Client: We are starting with a nanobody against a YabP/YqfC family sporulation protein from Faecousia, possibly just one domain of it. Numbering runs sequentially along each chain, not by an antibody scheme.

Target: MKRGKNLAQRLTLPQEVVSQGPLAELHGNTSVCIENHGGILEYTDTRVCIAVQRGTLTVSGCGLRILRMTQRRVEIGGTIRCVEVS

Starting design: QVQLQQSGGGLVQAGGSLRLSCAASGRDFRRKDFGWFRQAPGKEREFVGGILSQGGIATYADSVRGRFTISRDDAKATVYLQMNSLKPEDTAVYYCATNEEGDYSEDPEDYDIWGQGTQVTVSS

Predicted starting complex, target first:
Amino acid sequence: MKRGKNLAQRLTLPQEVVSQGPLAELHGNTSVCIENHGGILEYTDTRVCIAVQRGTLTVSGCGLRILRMTQRRVEIGGTIRCVEVS
Amino acid sequence: QVQLQQSGGGLVQAGGSLRLSCAASGRDFRRKDFGWFRQAPGKEREFVGGILSQGGIATYADSVRGRFTISRDDAKATVYLQMNSLKPEDTAVYYCATNEEGDYSEDPEDYDIWGQGTQVTVSS
Repeated sequence: MKRGKNLAQRLTLPQEVVSQGPLAELHGNTSVCIENHGGILEYTDTRVCIAVQRGTLTVSGCGLRILRMTQRRVEIGGTIRCVEVS
Repeated sequence: QVQLQQSGGGLVQAGGSLRLSCAASGRDFRRKDFGWFRQAPGKEREFVGGILSQGGIATYADSVRGRFTISRDDAKATVYLQMNSLKPEDTAVYYCATNEEGDYSEDPEDYDIWGQGTQVTVSS
């Protein structure tokens, strides 16, 4: 399955369905790594919203940017003020 | 095998603008993320910015934020780096890059497919 991929045919899975709950690891206040993401919903230098299994994980701060992104992991760097799951 | 063909560099006066192009050959352009890097003489290759396949989301190094814009044209399989308000310290060889997996990183060591490089020279 690819990032952003979803909508299998006969055993259809919705695009961006995340089958496992998120794992988030903060490294001080300078980066956060999120596993089992469903893609980026919003991206600015003060706010990054990530789709997760049953909601949204929001990283707030300043100077935010994506350091790495794979199908499973996204790493966000900058000055992190808050990580909220909603 | 994906190959990246760059074009668009040159000499420009400070304050000027240039647009670099990076045309990808091969398959899977739409799902690949791309990075832009630059290397000034005697320095290591540094991250400039990148663009994700998802929604054309672009991210930038602090030194170029607000002056450079990265975009992609999926129909032409081409990534662009628009450089505005150029400064002499932007002088470098610029490279576009991707990897076989199509993943994104700021770290040049995570890329295995590179363009040939394009010289940008900014005179004062």

How does the design sit?

Consultant: Nothing here is measured in a lab; every structure and outcome is a computed prediction. The binder's CDR3 lies along a target strand, with Y104 and E106 forming backbone hydrogen bonds to target M69 and L67. Binder D103 touches target T70, while S105, D107 and D110 engage target R68. In CDR2, Q54, I57 and T59 cover target G39, I40 and Y43. Target R65 forms salt bridges with binder D62 and E106, but also lies near the binder's own R65, a like charge.

Client: Each step mutates the template, meaning the best design so far. Is Q54L/E106Y likely to gain or lose affinity?

Consultant: Likely to lose it. In CDR2, leucine still touches target I40 but gives up glutamine's hydrogen bond to that backbone. In CDR3, tyrosine keeps the backbone bond to target L67 but drops the salt bridge to target R65. The pose shifts, and binder T59 loses its hydrogen bond to target Y43. Neither mutation can be blamed alone.

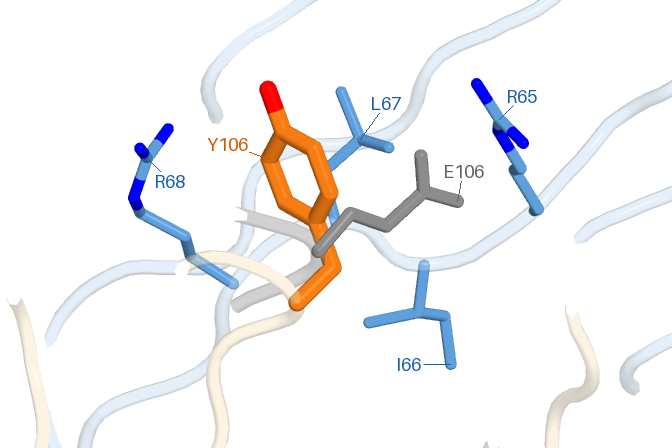
E106Y beside target R65 to R68, with the old side chain gray, the new one orange and target residues blue. The close-ups each come from a single predicted structure, whose polar contacts are dashed; the discussion ignores those that don't recur across predictions.

Client: Is S53R/Y104F likely to hurt the interaction?

Consultant: No, it is predicted to help, and this becomes the template. Position 53 in CDR2 has no steady contact before or after. F104, lacking tyrosine's hydroxyl, keeps the same contacts with target I66, L67 and R68 and the backbone bond to M69. Binder L52 also comes to rest against target M69. Better hydrophobic packing is plausible, but the credit cannot be divided.

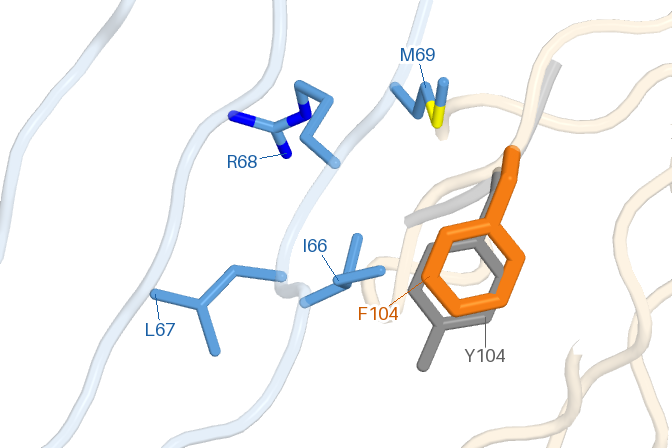
Y104F with target I66, L67, R68 and M69.

Client: True or false: Q54L alone binds about as well as the template?

Consultant: False; it is predicted to bind worse. Q54 lies against target G39 and I40 and hydrogen-bonds to the I40 backbone, whereas leucine now makes no steady contact. An exposed stretch of backbone probably suits a polar neighbor better than a greasy one.

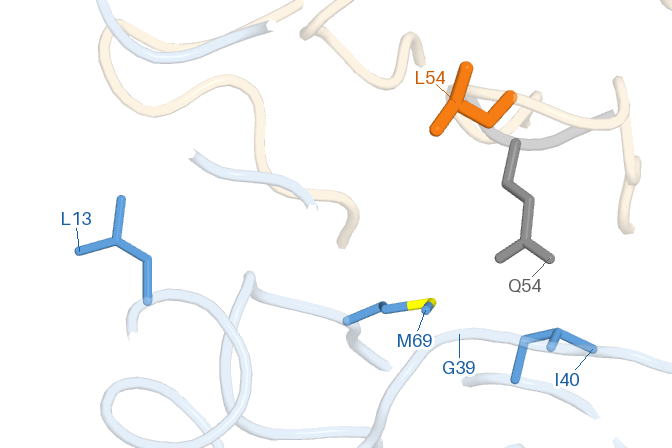
Q54L with target L13, G39, I40 and M69.

Client: Sort A58T: stronger binder, weaker binder or no change?

Consultant: No change is predicted, so the template stays. Alanine and threonine at this CDR2 position both merely graze target Y43. Binder L52 loses its contact with target M69, at no apparent cost.

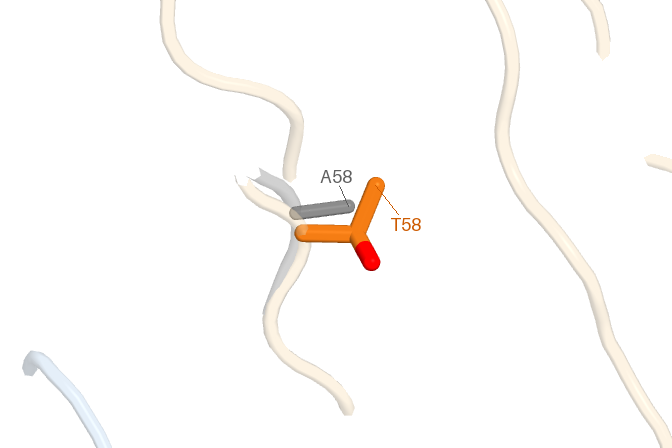
A58T, with no target residue near enough to draw.

Client: What does L52E do to binding?

Consultant: It is predicted to become much weaker. In the template, this CDR2 leucine rests against target M69; with glutamate, the complex cannot be placed reliably. A charge is probably costly in such hydrophobic surroundings, perhaps for the loop's own shape too.

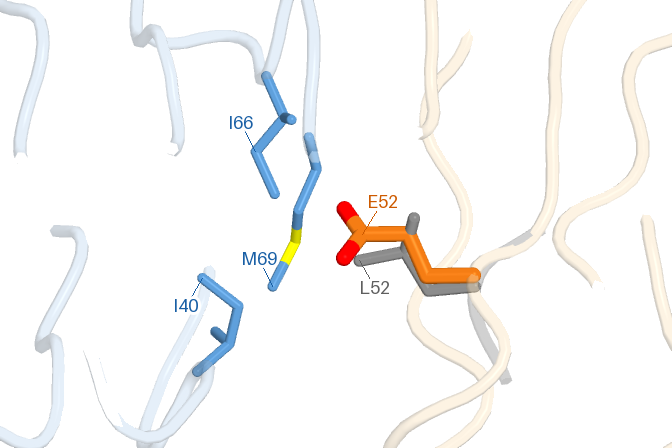
L52E laid onto the template's pose, with target I40, I66 and M69.

Client: Does L52P/S105T make a better or a worse binder?

Consultant: A far worse one, by prediction, with no dependable binding mode. The pair replaces the leucine against target M69 and the CDR3 serine that hydrogen-bonds to target R68. Proline could distort CDR2, and threonine's branch could crowd the strand, but their effects are not separated.

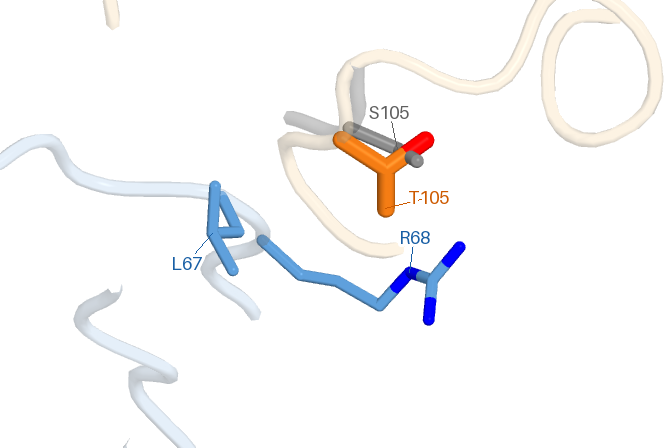
S105T laid onto the template's pose, with target L67 and R68.

Client: Should I57M gain or lose affinity?

Consultant: It is expected to lose affinity. In CDR2, isoleucine sits against target I40 and Y43; methionine keeps both and also reaches L41. Touching more is not necessarily fitting better, and the stiffer, branched isoleucine may settle here more easily.

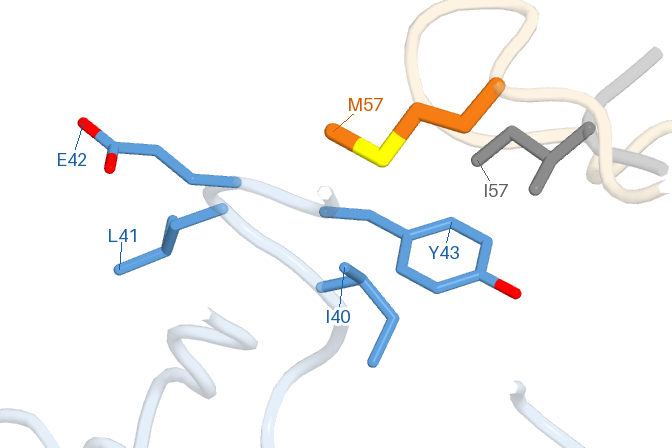
I57M with target I40, L41, E42 and Y43.

Client: Is D103Y likely to hurt the interaction?

Consultant: Yes, it is predicted to hurt badly. Both residues touch target T70 from CDR3, so the contacts do not explain the drop. The bulky ring or the missing negative charge could be responsible.

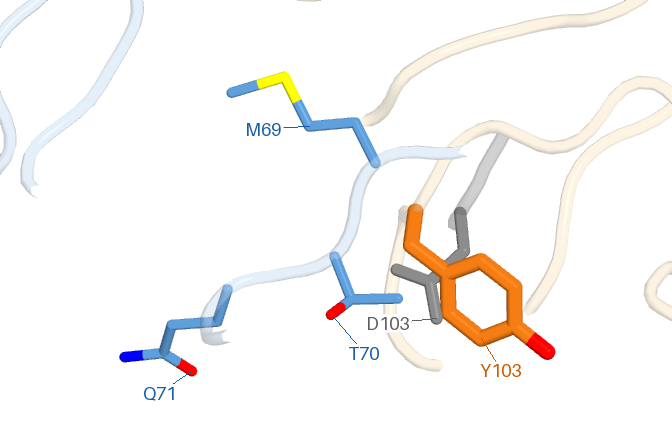
D103Y with target M69, T70 and Q71.

Client: True or false: T59Y and the template bind about equally?

Consultant: False; the variant is predicted to bind far worse and finds no convincing placement. T59 in CDR2 both touches and hydrogen-bonds to target Y43. Tyrosine also has a hydroxyl, but carries it much farther out, on a ring that probably does not fit.

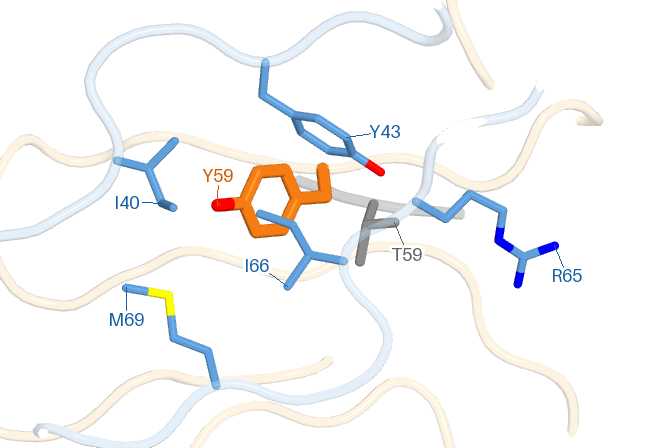
T59Y with target I40, Y43, R65, I66 and M69.

Client: Where does D103Q fall: stronger, weaker or unchanged?

Consultant: Weaker in the prediction, though less so than D103Y. Glutamine keeps the contact with target T70, so again the contacts give no answer. Both replacements are longer and uncharged, suggesting that aspartate's size or charge matters.

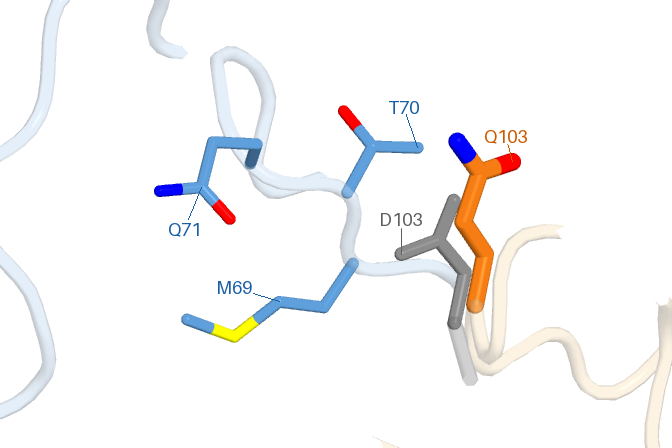
D103Q with target M69, T70 and Q71.

Client: What consequence does Q54I have?

Consultant: Predicted binding weakens. Like leucine, isoleucine loses glutamine's hold on target G39 and I40, hydrogen bond included, and finds no steady replacement. This supports the idea that the spot suits hydrophobic side chains poorly.

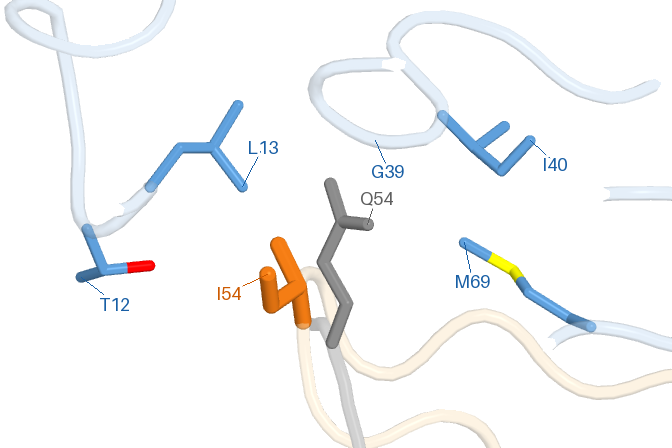
Q54I with target T12, L13, G39, I40 and M69.

Client: Does E106V make the binder better or worse?

Consultant: Better, by prediction, and it joins the template. Valine gives up glutamate's contact and salt bridge with target R65, while keeping the backbone bond and packing with L67. Valine favors strand conformations and suits a leucine neighbor, which may outweigh an exposed salt bridge.

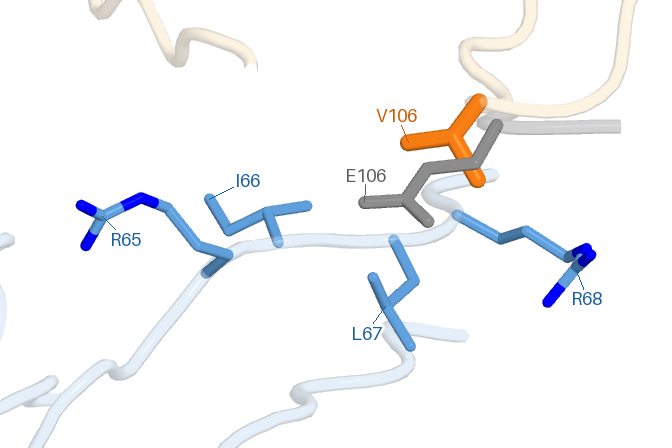
E106V with target R65, I66, L67 and R68.

Client: Is G56S likely to gain or lose affinity?

Consultant: Likely neither, and the template stays. Neither glycine nor serine makes steady target contact from this CDR2 position, and the loop seems to tolerate the small side chain.

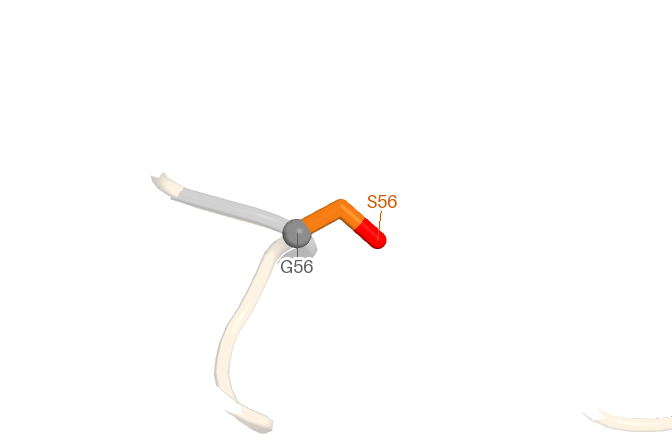
G56S, with no target residue near enough to draw.

Client: Is Q54V/F104V likely to hurt the interaction?

Consultant: Yes, severely in the prediction, which no longer settles on a pose. In the template, Q54 touches target L13 as well as G39 and I40, while F104 spans I66 to R68. Valine offers neither the polar amide nor the broad ring. Either loss could matter, and this step cannot distinguish them.

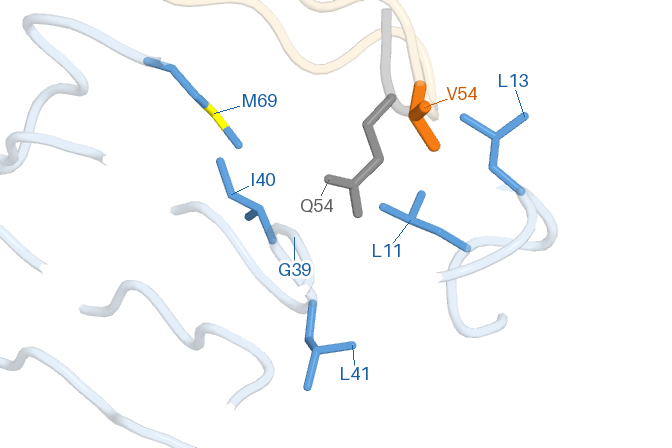
Q54V laid onto the template's pose, with target L11, L13, G39, I40, L41 and M69.

Client: True or false: R53L binds about as well as the template?

Consultant: False; predicted binding is worse. Arginine only brushes target Q71, while leucine touches target R10 instead. A long polar side chain may suit this edge of the interface better, although such light contact is thin evidence.

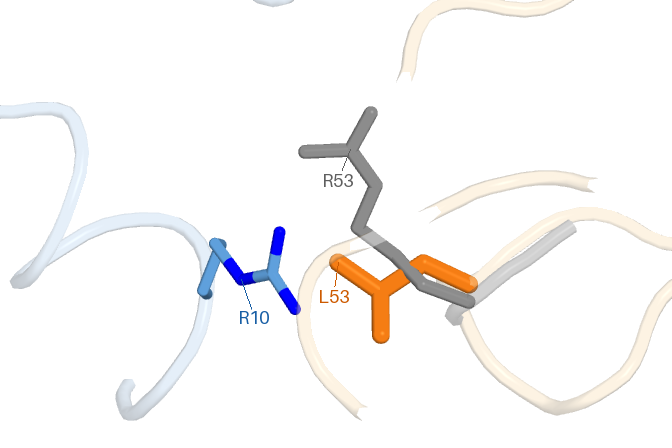
R53L near target R10, with the old binder laid onto the new pose.

Client: Is S105K stronger, weaker or unchanged?

Consultant: Much weaker, by prediction, with no trustworthy pose. The serine now only skims target L67 and R68, but sits between the binder residues that pair with the target strand. Lysine would bring bulk and positive charge close to target R68, and either could disrupt that pairing.

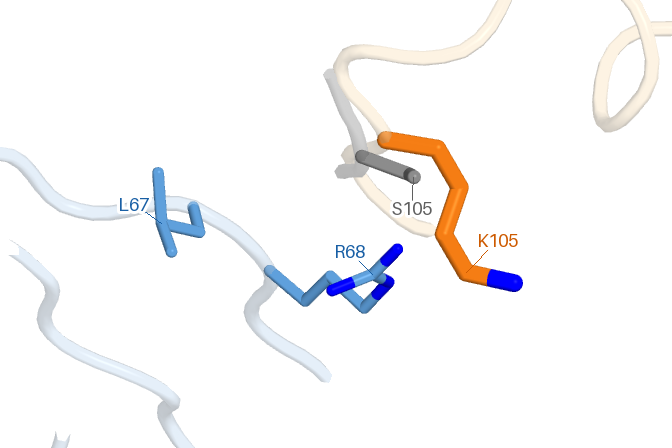
S105K with target L67 and R68.

Client: What does D33A do to binding?

Consultant: It is predicted to strengthen it, so the mutation enters the template. This CDR1 aspartate hardly reaches target M69, and alanine makes no steady contact. The benefit may come from removing a charge beside a hydrophobic residue, since the alanine itself adds no interaction.

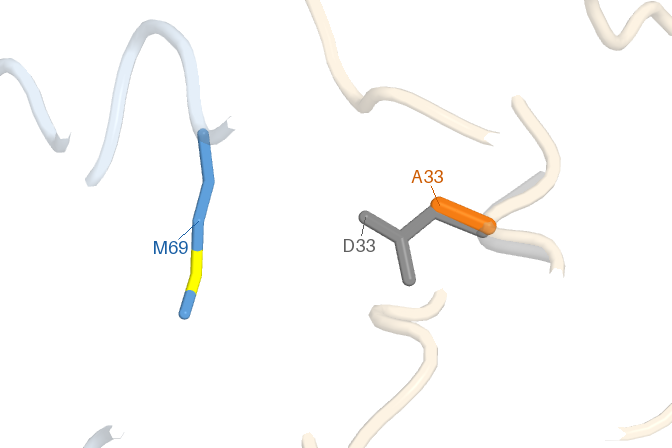
D33A with target M69.

Client: Does T59I/S105R give a better or a worse binder?

Consultant: A far worse one is predicted, and its placement is unreliable. Isoleucine lacks the hydroxyl with which T59 bonds to target Y43, and arginine puts a long positive side chain near target R68. Both positions fared badly with other single replacements, so either could be responsible.

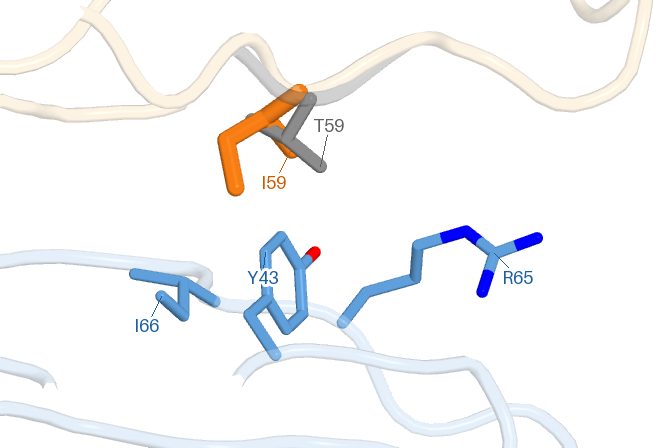
T59I laid onto the template's pose, with target Y43, R65 and I66.

Client: Is Q54N likely to gain or lose affinity?

Consultant: Likely neither, so the template keeps glutamine. The shorter asparagine loses steady contact with target G39 and I40, including the hydrogen bond, yet holds up where leucine and isoleucine do not. Polarity here may therefore matter more than that particular bond.

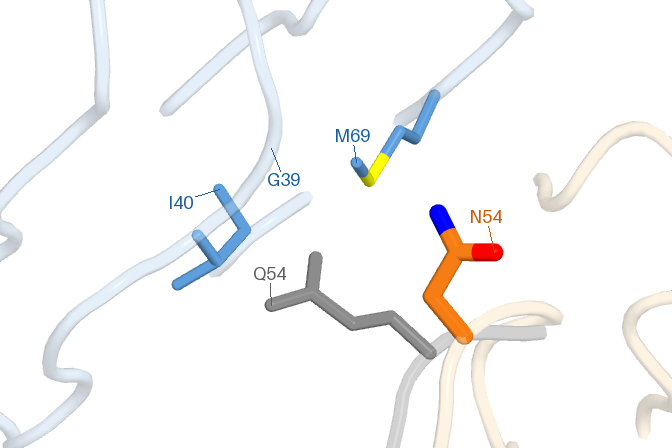
Q54N with target G39, I40 and M69.

Client: Which design comes out best overall?

Consultant: The one carrying D33A/S53R/Y104F/E106V, predicted to bind far better than the start, with a confidently modelled interface. Its R53 now hydrogen-bonds to target Q71, and its framework R65 forms a salt bridge with target D45.

Final design: QVQLQQSGGGLVQAGGSLRLSCAASGRDFRRKAFGWFRQAPGKEREFVGGILRQGGIATYADSVRGRFTISRDDAKATVYLQMNSLKPEDTAVYYCATNEEGDFSVDPEDYDIWGQGTQVTVSS

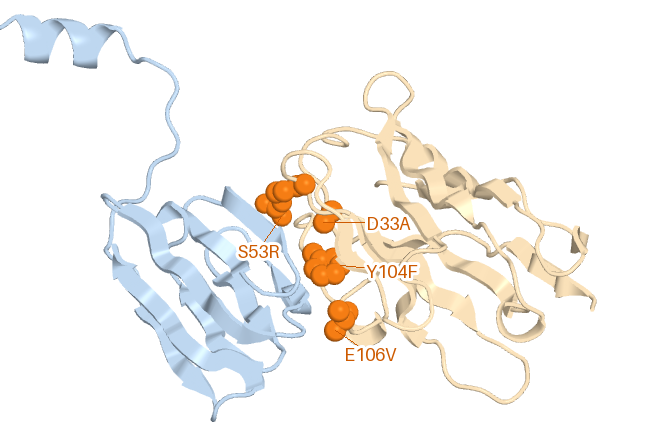
The final complex, with the target pale blue, the binder pale orange and side chains that differ from the start as orange spheres.

Client: What does this target want from a binder?

Consultant: The predictions favor a CDR3 that pairs through its backbone with target L67 and M69, with an aromatic ring at binder 104 and a compact hydrophobic residue such as valine at 106. They favor keeping aspartate at 103 and the small serine at 105. Binder D107 and D110 meet target R68, and D62 meets target R65, although no step tests those salt bridges.

Around target I40 and Y43, they favor a polar amide at binder 54, isoleucine at 57 and threonine at 59. Near target M69, leucine at binder 52 and alanine at 33 fare better than acidic residues, and arginine is preferred to leucine at 53. Positions 56 and 58 tolerate the small changes tried. The things to avoid, by these predictions, are hydrophobic residues at 54, large rings at 59 or 103, negative charge beside target M69, and a long positive side chain at 105.